Nanobody swaps against a Eubacteriales helix-turn-helix protein

The surface this nanobody covers is a patch of helices and loops, with leucines and isoleucines among polar and charged neighbors. It belongs to the target, a DNA-binding helix-turn-helix protein from Eubacteriales. Every verdict on binding is a prediction from a modeled interface, with neither structures nor outcomes measured.

Target sequence: MKTIDSKSMGERIRHRREELNISREQLAELLDVSPKFIADIECGIRGVSLKRLVLLSTNLLISTDYILFGDSPSSNHIFLELINTCPDTKKLQLINIIKQIIDSYNF

Starting binder: EVQLVESGGGLVQPGGSLTLSCAASGFSFEDYAPAWYRQAPGKKRELVAYINGEIPSKYMKSVKGRFTISRDNAKNSVYLQMNSLRAEDTAVYYCAALYGRHRFGYWGQGTLVTVSS

Folding the sequences together gives this model.
């Protein structure tokens, strides 16, 4: 069972916000909260409600699963994120390529 | 080749208006979250406005009500309508295509907007 580490979650939020060149004040404006609220989340002091988790995911362009748990070797969310960057018109071709790679490993 | 090309910058008097355009080539803006950033002299680049199709367009407080971001997927272009311009809006404006974690985002080279009497 996966567990939530509030400090690691806060660090992922902060790092992603910085990658997007968004200040804490700007993220607070986007979420309609105070900059202290953002700082507390990023430091792991404050928990994140489901509503706020969705707003963070939407505004930072990362999945809720990544926010909560980060990357995991046993998780499929990395594949889903990569596949979702593929245009819908090309997804069938991508699926066929993936099948060919998997099939080659079994022989 | 991937490009974002901004146009429409220039000199304008306080209270005036400008429309910035950003044309994308080599990729589809439809797959990204378009954004405008700006960088004033001696300051850090800051977010001005962005579109995420899952939520209404977002604006920083300093420009809300004066600026409007829009997109035209058929022309693969994004626009920033700037009204009631002020001296503090003077900056180089950058178009950006924001992304999820696993795809590179793209930036334009910038267009200068100067608001001066």

Numbering is sequential along each chain, not by an antibody scheme. Initially, the binder's framework meets target L20, N21, I22, Q26, E29 and L30, its CDR1 touches L61, and its CDR2 covers L30, T58 and N59. CDR3 reaches target residues including R16, I62, Y66 and E81. Every swap is made in the binder, on the best version so far, called the working design.

1. How does N52I/G100Y/H102S compare with the starting binder? Result: It ranks lower and is set aside. The swaps remove hydrogen bonds from binder N52 to the target T58 backbone and from binder H102 to target E81. The mutant cannot be placed reliably, so its new contacts are unknown.

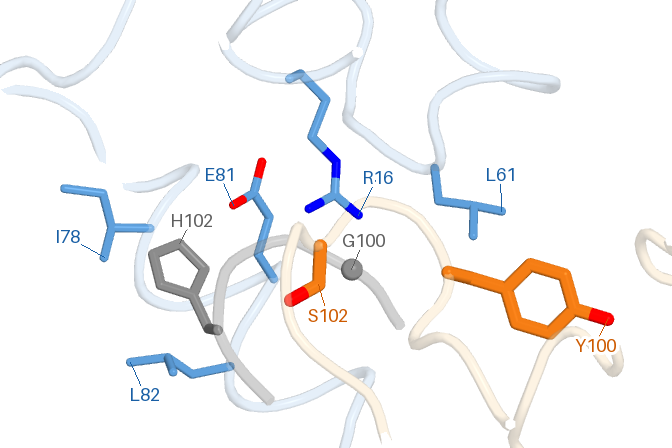
H102S and G100Y are laid onto the earlier pose near target R16, L61 and E81, with old side chains gray, new ones orange and target residues blue. These views use one predicted model apiece and draw its polar contacts as dashes; only those that persist from model to model count as bonds in the text.

2. What does G100Y/R101N/R103S do? Result: It is predicted to boost binding and becomes the working design. Where glycine made little contact, Y100 lies against target L61, I62 and S63, hydrogen bonding to S57 and the I62 and S63 backbones. Binder N101 trades arginine's salt bridges with target D71 and E81 for hydrogen bonds to the L61 and S63 backbones. Binder S103 loses contact with target T85, and H102 its bond to target E81. The new loop contacts plausibly outweigh these losses, though no swap is isolated.

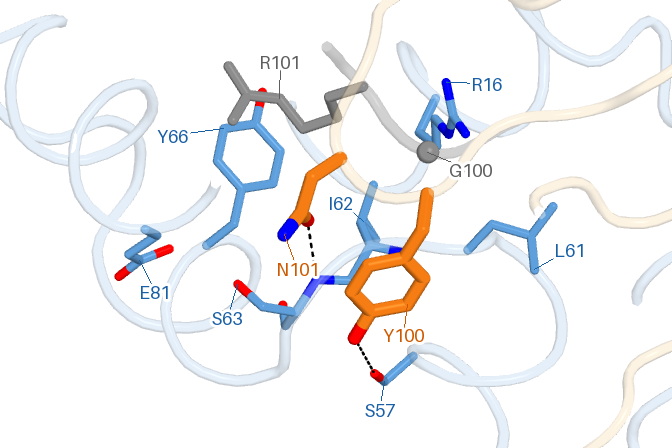
R101N and G100Y appear with target S57, L61, I62, S63 and E81.

3. How does E54T/K58W/L98F fare? Result: The mutant is less likely to bind, by the model, and is dropped. Binder position 54 still only grazes target T58, while W58 extends from target L30 to Q26 and E29. Binder F98 keeps target L20 but loses L61, and N52 shifts its hydrogen bond from target T58 to N59. Either change may contribute.

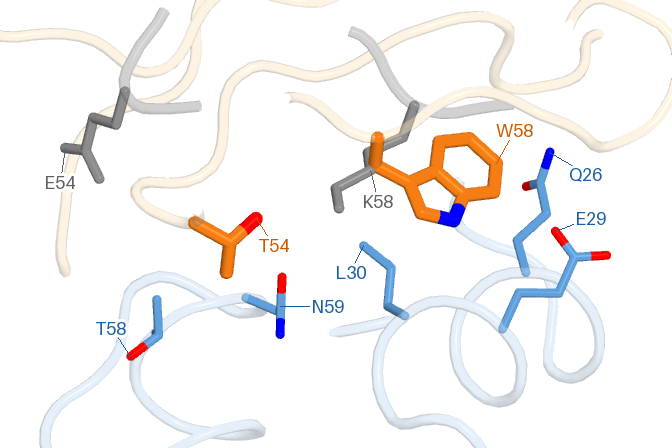
K58W and E54T are shown with target Q26, E29, L30 and T58.

4. What follows from Y100L/F104D? Result: The pair ranks far lower and is discarded, with no dependable pose. Leucine cannot make tyrosine's side-chain hydrogen bonds, and aspartate puts a negative charge where binder F104 brushed target E19, also an acid.

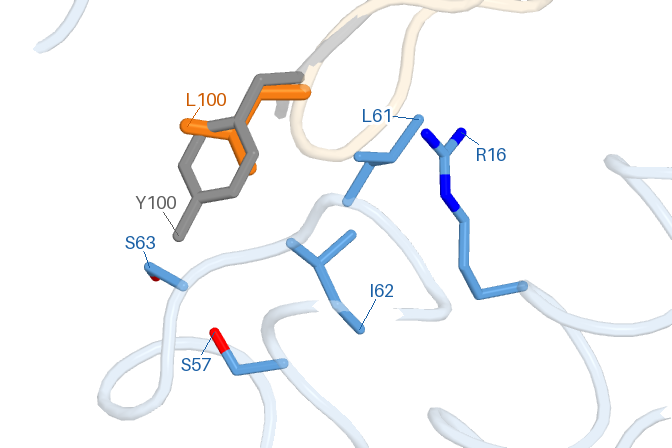
Y100L is laid onto the earlier pose beside target S57, L61, I62 and S63.

5. Where does E54H/S103H rank? Result: Lower, so the working design stays. Binder H54 loses a faint contact with target T58, H103 only grazes target R16, and F104 settles against target E19. These small shifts do not explain the decline.

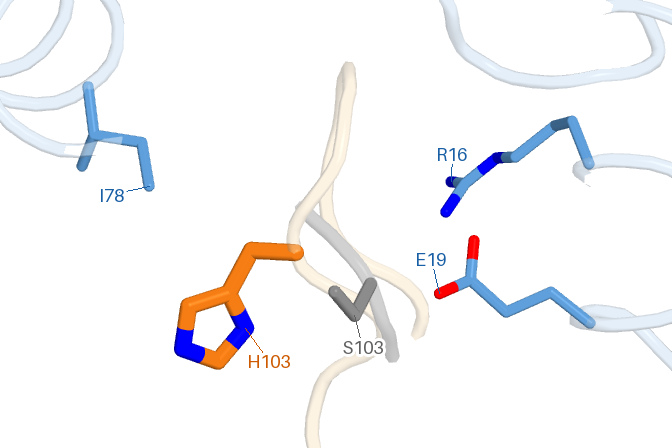
S103H is drawn with target R16, E19 and I78.

6. What is the effect of K58T/S103D/F104E? Result: It is predicted to destabilize the complex and is not kept. Binder T58 scarcely reaches target L30, where lysine rested. D103 gains a backbone hydrogen bond with target R16, but binder E104 sits near target E19, suggesting repulsion.

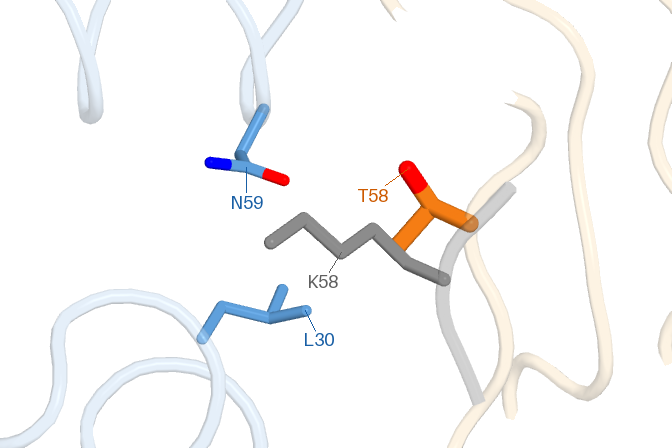
K58T appears beside target L30 and N59.

7. How does Y50W/Y100F/S103R compare? Result: It ranks lower and is dropped. Binder W50 touches target I22, N59 and L61 but gives up L30 and the hydrogen bond to N59. Binder F100 keeps tyrosine's packing without its hydrogen bonds, and R103 finds no steady partner. The two missing hydroxyls may matter.

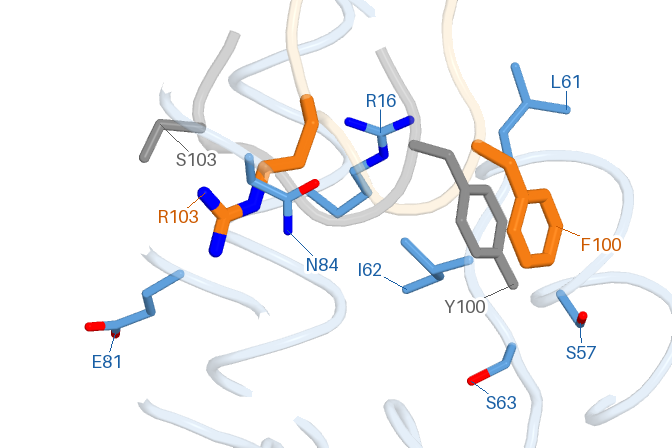
Y100F and S103R are shown with target R16, S57, L61, I62 and S63.

8. What does Y100L do alone? Result: It is predicted to diminish binding sharply, so tyrosine stays. No reliable pose emerges, but leucine probably cannot replace the ring and hydroxyl along target L61 to S63. The large drop occurs even without F104D.

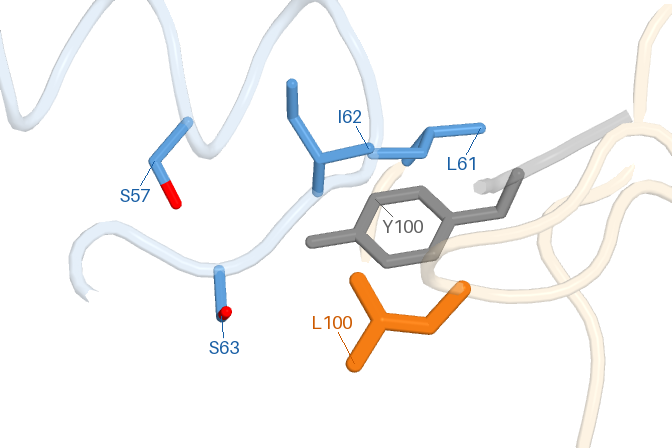
Y100L is drawn with target S57, L61, I62 and S63.

9. What about Y99L/Y100F/S103T? Result: By the model, this mutant is less likely to bind, and it is set aside. Binder L99 preserves the backbone hydrogen bond with target R16, which T103 only skims. Binder F100 again lacks tyrosine's hydrogen bonds, a plausible cause that is not isolated here.

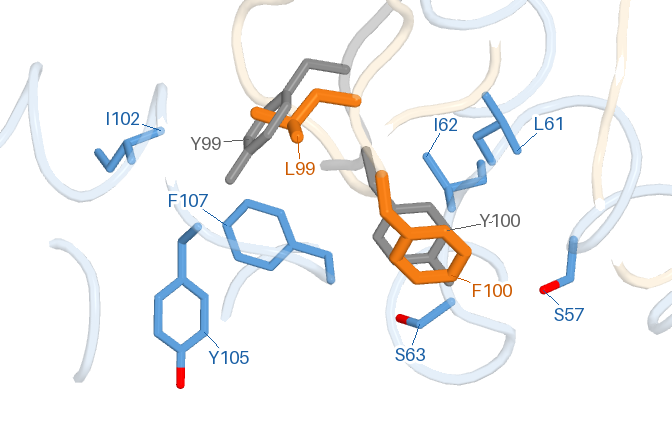
Y100F and Y99L appear with target residues including S57, L61, I62 and S63.

10. How does Y100D fare? Result: It ranks far lower and is discarded. Its placement is uncertain, but a short, charged side chain seems poorly suited to replacing a ring against the nonpolar target L61 and I62.

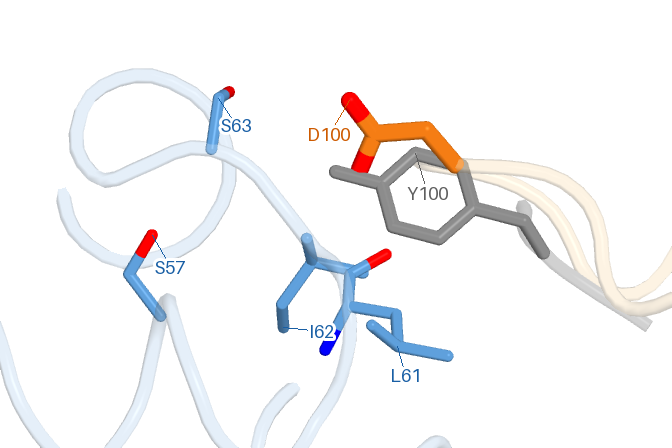
Y100D is shown beside target S57, L61, I62 and S63.

11. What happens with N52R in CDR2? Result: The swap is predicted to diminish binding and is not kept. Arginine rests against target T58 but loses asparagine's hydrogen bond to that backbone. Its length and charge may fit poorly here.

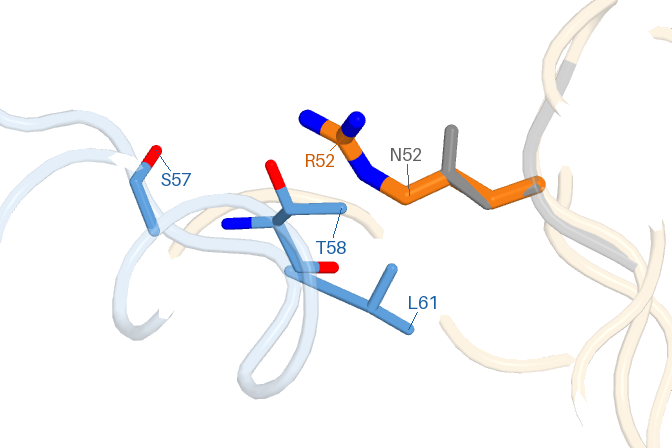
N52R appears near target S57, T58 and L61, with the old binder laid onto the new pose.

12. What happens with N52K? Result: The mutant is far less likely to bind, by the model, and is dropped. Lysine replaces the amide that bonded to target T58 with another long, positive side chain. Without a trustworthy pose, it is unclear why it fares worse than arginine.

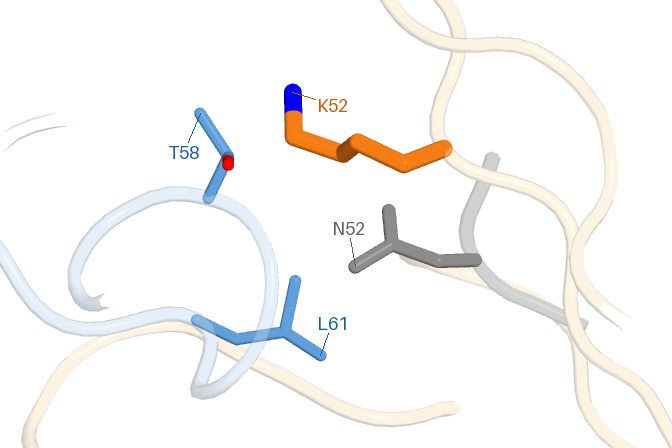
N52K is drawn with target T58 and L61.

13. Where does Y100H/S103T/F104R rank? Result: Lower, leaving the working design unchanged. Binder H100 only brushes target R16 and L61, N101 loses its bond to target S63, and R104 has no lasting contact. Binder D31 also nears the like-charged target D88. New hydrogen bonds from T103 to target R16 and from Y99 to target N84 apparently do not compensate.

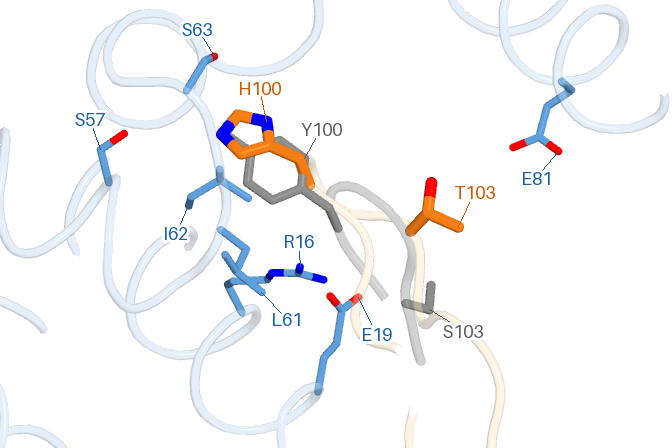
Y100H and S103T are shown with target R16, E19, L61 and S63.

14. What is the effect of I55E/Y99K? Result: The pair is predicted to stabilize the complex and is carried forward. Binder E55 rests on target T58, which isoleucine had only been grazing, and N52 gains contact with target L61. Binder K99 keeps the backbone hydrogen bond with target R16. Closer CDR2 packing may help, but neither swap can be credited alone.

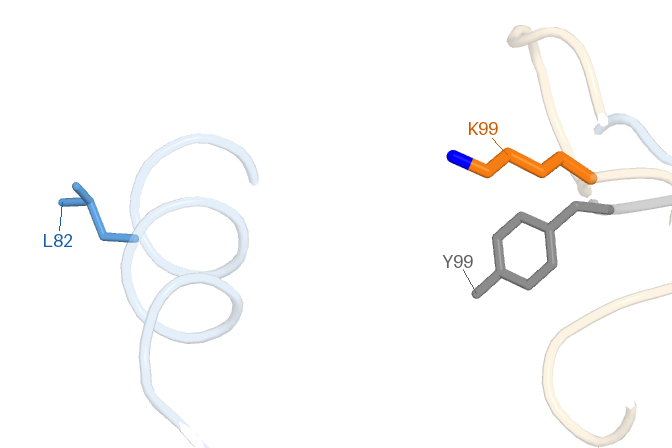
Y99K appears with target L82.

15. How does N52F compare? Result: It ranks lower and is set aside. Phenylalanine touches target T58 and L61 but forfeits the backbone hydrogen bond. Binder Y100 picks up target I62 and S63, yet E55 comes off target T58, suggesting that the new ring crowds its neighbors.

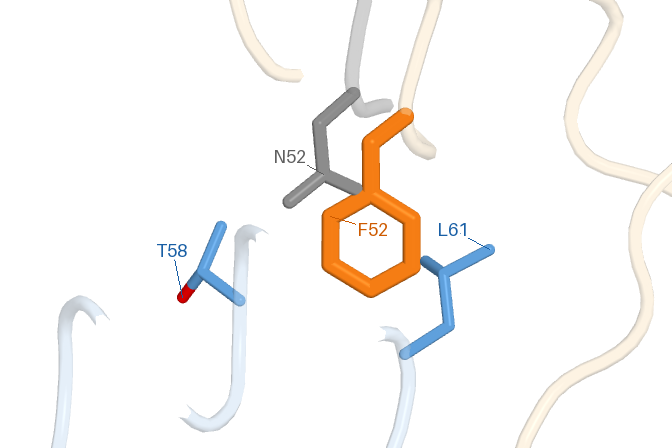
N52F is shown beside target T58 and L61.

16. What does Y100R do? Result: It is predicted to destabilize the complex, so tyrosine stays. In this working design, Y100's steady contact has narrowed to target L61, which arginine also touches. Binder E55 loses target T58, but the contacts explain little more.

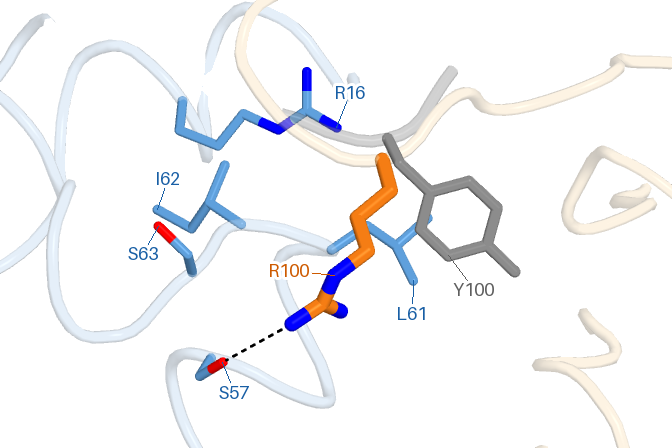
Y100R is drawn with target R16, S57, L61, I62 and S63.

17. What follows from A33L/H102Q/S103L? Result: The mutant ranks far lower and is discarded. Binder L33 touches target L61, as alanine did. Q102 exchanges histidine's current hydrogen bond to target D71 for a backbone bond with target R16, and L103 meets target E19. Binder N52 and E55 lose their packing on target L61 and T58 respectively, perhaps displaced by the added bulk at 33.

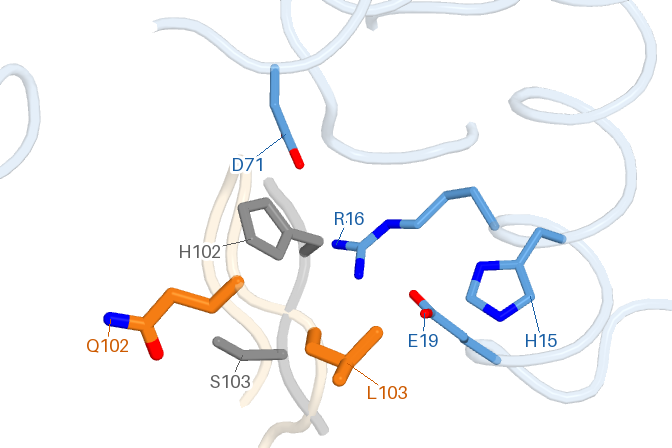
H102Q and S103L appear with target H15, R16, E19 and D71.

18. What does N52I do alone? Result: The mutant is more likely to bind, by the model, and becomes the working design. Isoleucine gives up the hydrogen bond but lies against target T58 and L61, while binder K58 gains target N59. A compact hydrophobic group seems to suit this spot better than a ring or a charge. The same swap appeared in mutant 1, whose decline may therefore reflect its companions or background.

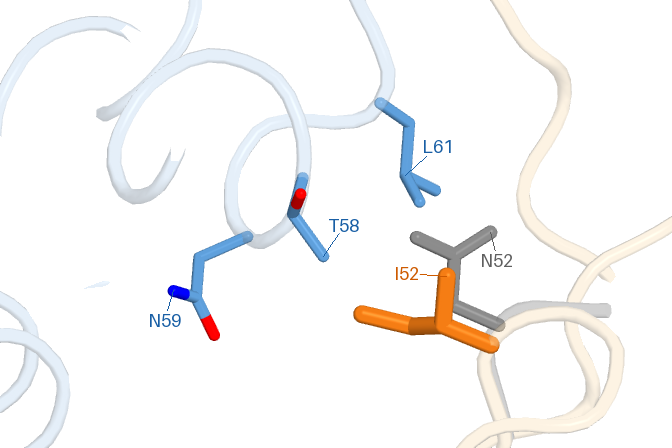
N52I is shown with target T58, N59 and L61.

19. How does I52E/P56N/L98F fare? Result: It is predicted to diminish binding and is not kept. Binder E52 and F98 both lose target L61, and position 56 remains without a steady contact. Binder K58 leaves target L30 and N59, and Y50 loses its bond to the target N59 backbone. These losses seem to outweigh added contacts from binder Y100 and H102.

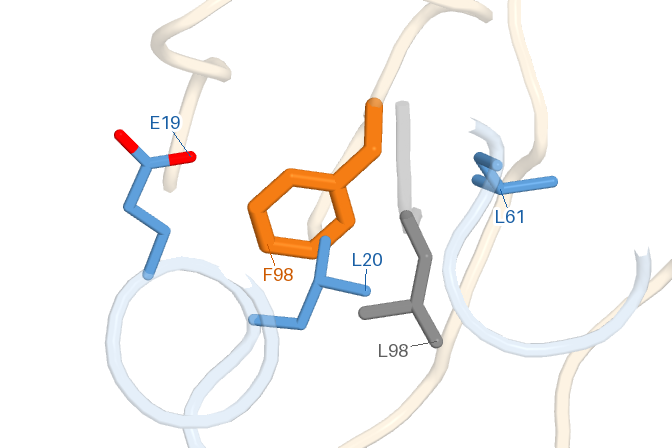
L98F is drawn beside target E19, L20 and L61.

The best design is mutant 18, carrying N52I/I55E/Y99K/G100Y/R101N/R103S. It ranks far higher than the start, and its predicted interface is moderately confident.

Final sequence: EVQLVESGGGLVQPGGSLTLSCAASGFSFEDYAPAWYRQAPGKKRELVAYIIGEEPSKYMKSVKGRFTISRDNAKNSVYLQMNSLRAEDTAVYYCAALKYNHSFGYWGQGTLVTVSS

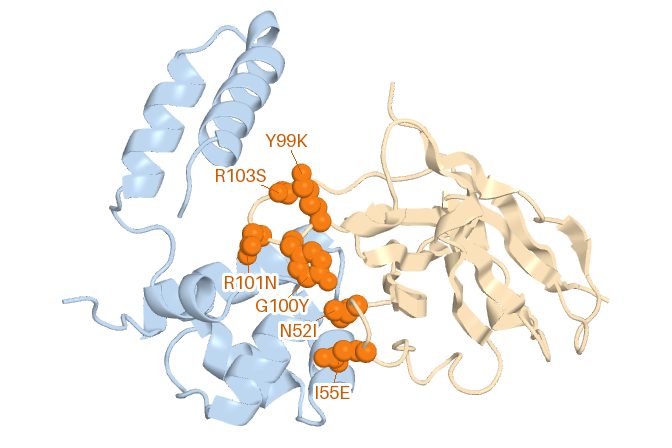
The whole final complex shows the target in pale blue, the binder in pale orange and side chains that differ from the start as orange spheres.

The predictions favor a binder that surrounds target L61, using a small A33, a branched I52, an aliphatic L98, an aromatic Y100 and the backbone of N101. Single swaps support isoleucine at 52 and tyrosine at 100 most directly, although tyrosine's hydrogen bonds do not persist in every model.

Around that center, the favored design places Y50 and K58 on target L30 and N59, E55 on target T58, and K99 in a backbone bond with target R16. Evidence for these comes only from combined swaps. Framework Y37, L47, M60 and K61 cover the target between L20 and L30, but are never varied.

The predictions disfavor long, positive or bulky aromatic side chains at binder position 52, and replacing Y100, especially with leucine or aspartate. More tentatively, they argue against enlarging binder positions 33 and 98, or placing an acid at 104 beside target E19.